# Side-chain replacements in a minibinder against a PRC-barrel protein

The starting design is a 68-residue minibinder that lays its second helix across strands and loops of a PRC-barrel domain-containing protein from *Novosphingobium* sp. Structures and outcomes alike are computed, so a prediction, not an assay, settles each comparison.

Target sequence: MPDTLDSCGTRDLIASDRVEGTVVFNAAGERLGSIQRFMVDRNSGKAHYAVMQFGGIMGLGNDYYPIPWELLVYQPNQGGYVVDITKEQLGCAPHYHVSTAPEYDRGYNERICSHYGLTYY

Starting design: QTFAELVREAPPEVGVRNYSERTLDTADAVARLRVRRRGGNPYRGNFSAEDRAIVREVVRERLAAAQQ

Folding the sequences together gives this model.
């Protein structure tokens, strides 16, 4: 498929060990943070969340924000991901400190999805 | 044909070449999200008529807003 080779010759796949550190932008093009990891469903192999490290203020927040995959798209032209979330959504979003990761149990997954107006299955 | 090329070929009453790359990249990203939400794949080149219509609509909206 020739068109899977966008401007940098990238296929429509990404190696899982290359996702950490990829920049995340909002829909207005402002840099928000970076990808820490993807949370992949063990059974289906599908990514369910991108965990964004949000560090708007230097030396402060090392908090992880799970972003539902439905709100995230890779933008080859910017070399990073774009999320369709507002400042208000982000300011109140479920998140956790890097040292205290929660279990992604049904209740937590439902909380994340509910926050973004999505349904957890 | 790549999705970025499709975005830059979107017509025309707005004049795509008159806009910054940042503005075009933003339109591109929004269009990719909408195409994927409708079941399309913005990373492959077999874009359907619906994909192309979504791209045209998004580009018109985003570039018109950028003139503000």

At the centre, binder A29, R32 and L33 cover a hydrophobic patch formed by target L71, L72, V73 and V82, while T26 touches target A27. Around them, binder arginines hydrogen-bond to the target backbone: R22 to A28 and G29, R36 to W69 and L72, and R62 to A27. Binder D25 and D28 bond to target Q75, and D25 also to N77. From a binder loop, Y43 meets target D12 and Y74, and R44 forms a salt bridge with D12.

Each step modifies the current lead, the best design up to that point, and is compared with it.

## Step 1: R22F

The R22F variant is predicted to bind less tightly than the starting design. In helix 2, R22 donates hydrogen bonds to the backbone of target A28 and G29. A phenyl ring cannot do this, which may explain why the variant has no reliable placement.

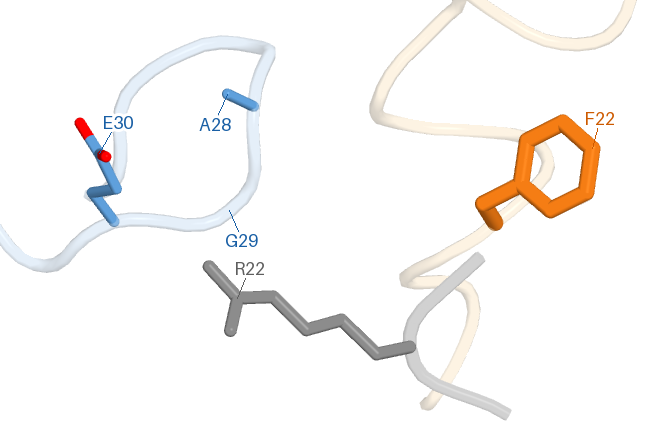
R22F laid onto the earlier pose near target A28, G29 and E30, with the old side chain gray, the new one orange and target residues blue. Throughout, dashed lines are the polar contacts of just the one model drawn; the text follows the consensus of the predictions, so the two can differ.

## Step 2: R32Q and F47V

Against the target, R32Q with F47V makes for a worse predicted binder, whose position is uncertain. R32 in helix 2 rests on target V73, whereas the loop residue F47 has no lasting target contact. Glutamine may cover V73 less well, or valine may support the binder's fold less well; the effects cannot be separated.

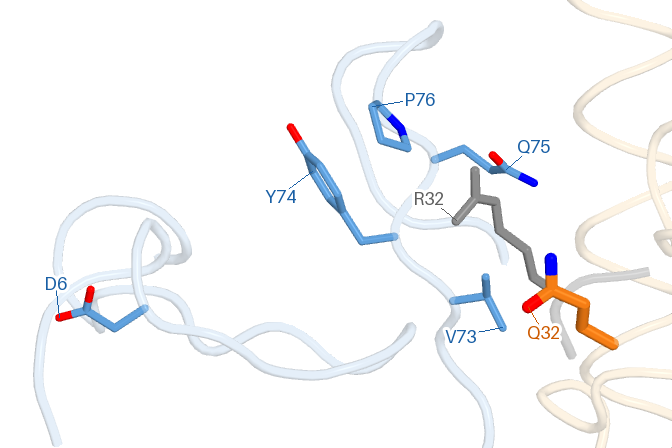
R32Q beside target D6, V73, Y74, Q75 and P76.

## Step 3: Q1R and R22V

Together, Q1R and R22V are expected to impair binding. The binder's N-terminal Q1 does not engage the target, but valine at 22 removes a hydrogen-bond donor, and no dependable pose emerges. This echoes R22F, although Q1R may contribute.

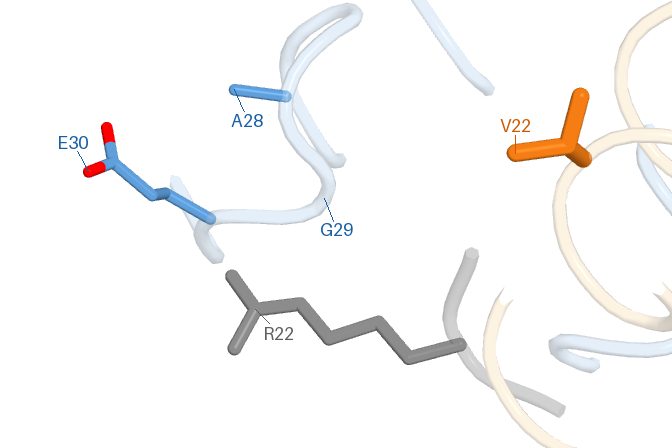
R22V laid onto the earlier pose near target A28, G29 and E30.

## Step 4: L63I

The modelled complex with L63I is tighter, and this variant becomes the current lead. Neither leucine nor isoleucine at this helix 3 position keeps contact with the target, but binder L33 now also touches target D84. The effect appears indirect, perhaps a small adjustment in how the binder's helices fit together.

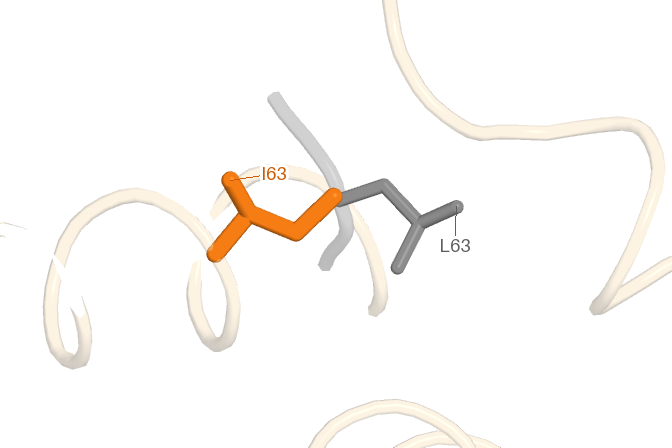
L63I, with no target residue near enough to be drawn.

## Step 5: V30Y and R32I

V30Y with R32I makes for a far worse binder in the prediction. In the lead, these helix 2 residues lie against target A27 and V73 respectively; the variant cannot be placed with confidence. Tyrosine may be too bulky beside A27, or isoleucine a poor substitute for arginine's flexible stem.

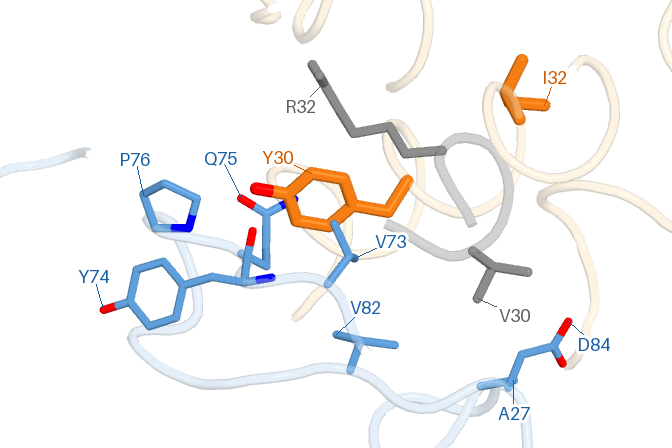
V30Y and R32I laid onto the earlier pose among target A27, V73, Q75, V82 and D84.

## Step 6: R22F and R37M

R22F and R37M together are predicted to impair binding severely, leaving the pose unresolved. In the lead, R22 bonds to the backbone of target G29 and leans on Q78. R37, at the other end of helix 2, only grazes target L71, Y116, G117 and L118. Both replacements remove a positive charge and hydrogen-bond donors, so either could be responsible.

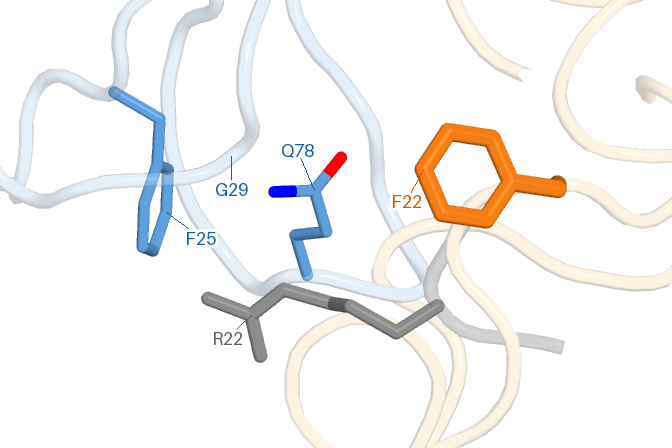
R22F laid onto the earlier pose beside target F25, G29 and Q78.

## Step 7: R37M

With R37M alone, the computed complex is much weaker than that of the current lead and has no well-defined arrangement. This replacement thus suffices for a large loss. The faint contacts of R37 do not explain it, though its charge might matter.

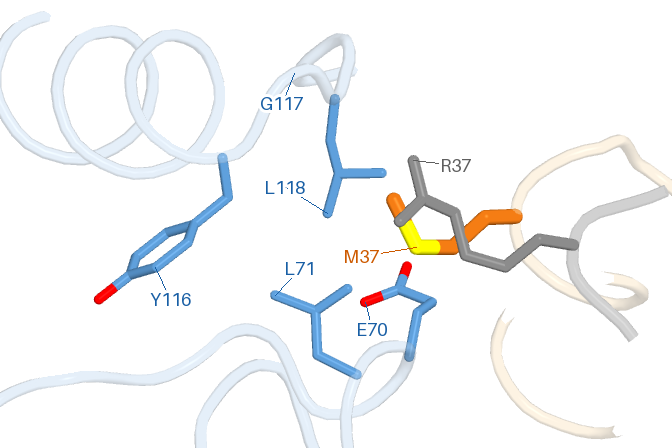
R37M near target E70, L71, Y116, G117 and L118.

## Step 8: L33F

Against the target, L33F makes for a much poorer predicted binder. L33 projects from helix 2 into the middle of the site, among target L71, L72, V73, V83 and D84. With phenylalanine there is no convincing pose, suggesting that a large, rigid ring does not fit there.

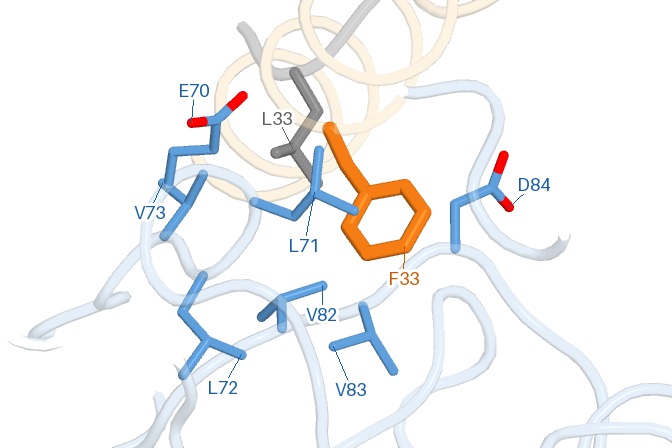
L33F among target L71, L72, V73, V83 and D84.

## Step 9: L33Q and R62I

L33Q with R62I is expected to weaken binding greatly, and the variant's contacts cannot be assigned. Glutamine brings a polar amide to the hydrophobic patch that L33 covers. In helix 3, isoleucine cannot reproduce the hydrogen bond from R62 to the backbone of target A27. Either change is plausibly costly.

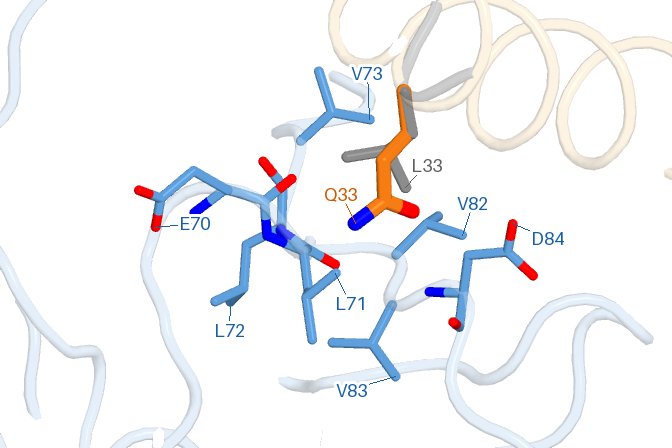
L33Q laid onto the earlier pose among target L71, L72, V73, V83 and D84.

## Step 10: R37K

The R37K variant is predicted to bind far less tightly than the current lead. Lysine preserves the charge where R37 brushes target L71 and Y116 to L118, yet gives no settled pose. Charge alone therefore seems insufficient. Arginine's reach or its guanidinium group may matter, although such light contacts do not show how.

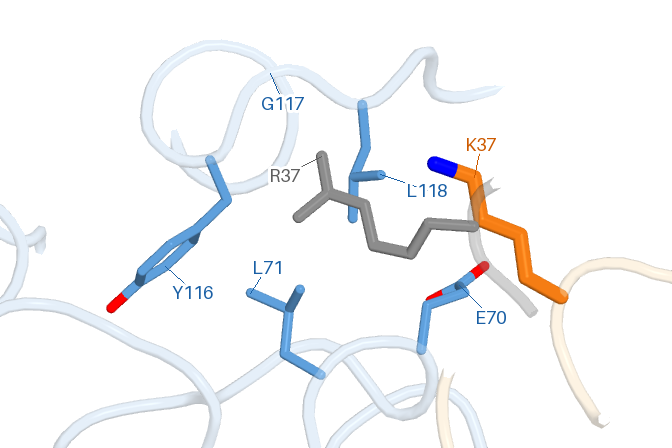
R37K near target E70, L71, Y116, G117 and L118.

## Step 11: D28Q

D28Q makes for a far worse modelled binder, with no trustworthy placement. In the lead, this helix 2 aspartate only skims target Q75, too little to account for the result. Its negative charge may help organize nearby binder arginines, but that is conjecture.

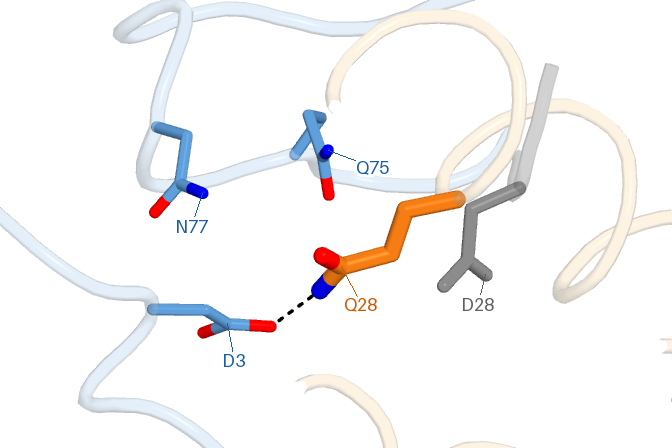
D28Q near target D3, Q75 and N77.

## Step 12: T26I and L33I

T26I and L33I together are predicted to improve binding greatly, and both join L63I in the current lead. In helix 2, I26 gives up threonine's hydrogen bond to target Q78, keeps the contact with A27 and adds G29. I33 touches the same target residues as leucine did. Meanwhile, binder R22 and D25 gain hydrogen bonds to target Q78, and binder A29 reaches target V73. The isoleucines may seat the helix more snugly, but neither can be credited alone.

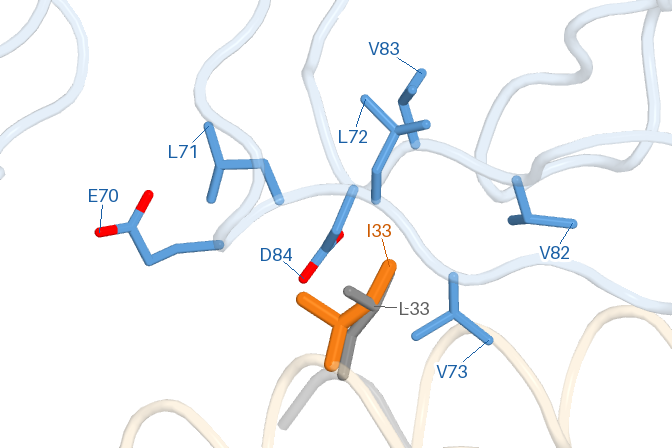
L33I among target L71, L72, V73, V83 and D84.

## Step 13: R36H and R62S

The complex carrying R36H and R62S is computed to be much weaker than that of the current lead. From helix 2, R36 bonds to the backbone of target W69, E70 and L72; from helix 3, R62 bonds to target A27 and lies against A27 and A28. Histidine and serine are probably too short to span these gaps, and the variant's pose is indeterminate.

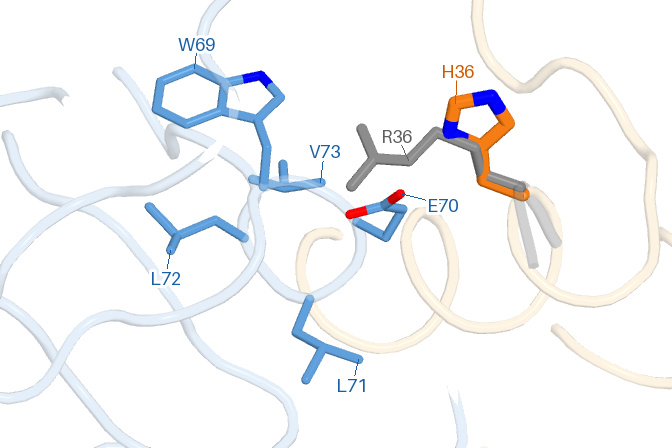
R36H laid onto the earlier pose beside target W69, E70, L71, L72 and V73.

## Step 14: R62F

Against the target, R62F makes for a worse predicted binder. The binder still docks, but F62 keeps none of arginine's contacts with target A27 and A28, and binder R22 loses its bond to target Q78. R62 thus seems to tether helix 3 to the target loop and help steady the neighbouring interface.

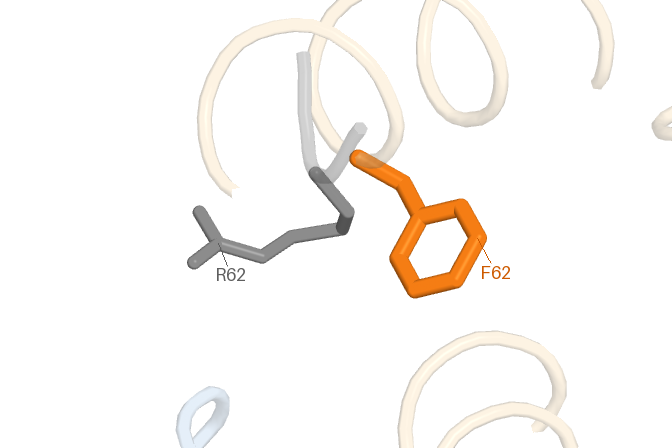
R62F, with the old binder laid onto the new pose and no target residue near enough to be drawn.

## Step 15: R22H

R22H is expected to make little difference to binding, so the lead keeps arginine. Histidine preserves the hydrogen bonds to target Q78 and the G29 backbone, and its ring rests against F25, G29 and Q78. Set beside R22F, tested in an earlier background, this suggests that hydrogen bonding matters more here than a permanent charge.

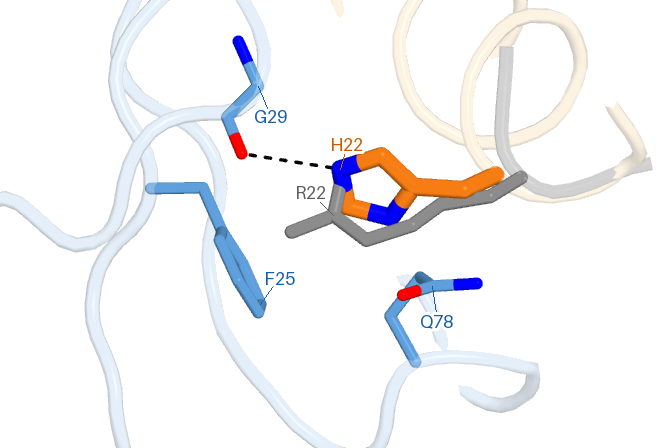
R22H beside target F25, G29 and Q78.

## Step 16: R22S and A29Y

With R22S and A29Y, the modelled complex is far less tight than that of the current lead and lacks a clear geometry. Binder A29 sits in helix 2 directly against target V73 and V82, where tyrosine probably has no room. Serine at 22 may also fall short of target G29 and Q78.

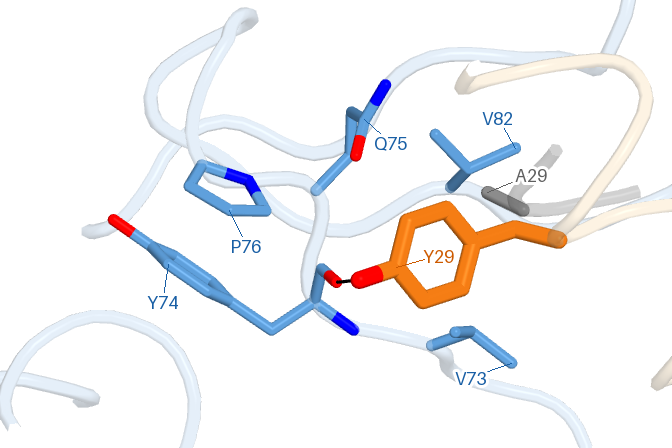
A29Y near target V73, Y74, Q75, P76 and V82.

## The design carrying T26I, L33I and L63I

The best design overall comes from step 12. It has a confidently modelled interface and is predicted to bind far better than the starting design.

Final sequence: QTFAELVREAPPEVGVRNYSERTLDIADAVARIRVRRRGGNPYRGNFSAEDRAIVREVVRERIAAAQQ

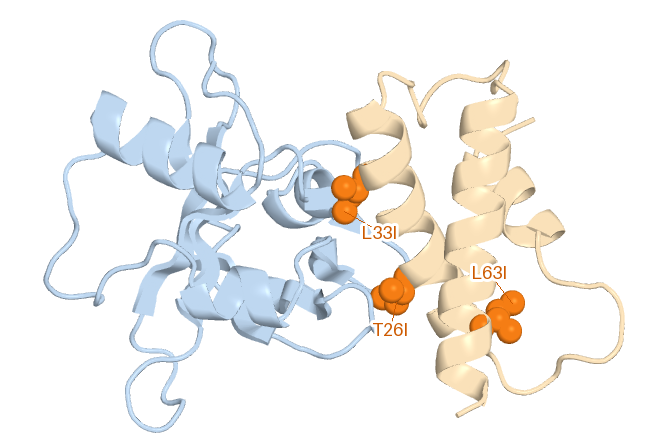
The whole final complex, with the target pale blue, the binder pale orange and the T26I, L33I and L63I side chains as orange spheres.

## What the predictions favor

The predictions favor a helix with a compact aliphatic face: I26 and V30 against target A27, a small A29 over target V73 and V82, and I33 between target L71 to V73 and V83 to D84. Away from the interface, isoleucine is preferred to leucine at binder position 63.

Around that face they favor polar anchors. Binder R36 and R62 reach the target backbone, D25 bonds to target Q75, N77 and Q78, and R34 forms a salt bridge with target D84. Position 22 suits a hydrogen-bond donor with some reach, either arginine or histidine. Binder D28 and R37 are best retained despite their sparse contacts.

Individually, phenylalanine at 22, 33 or 62, glutamine at 28, and methionine or lysine at 37 all lower predicted binding. Tyrosine at 29 or 30, glutamine at 33 and shorter side chains at 32 or 36 also look unfavorable, although that evidence comes only from paired replacements.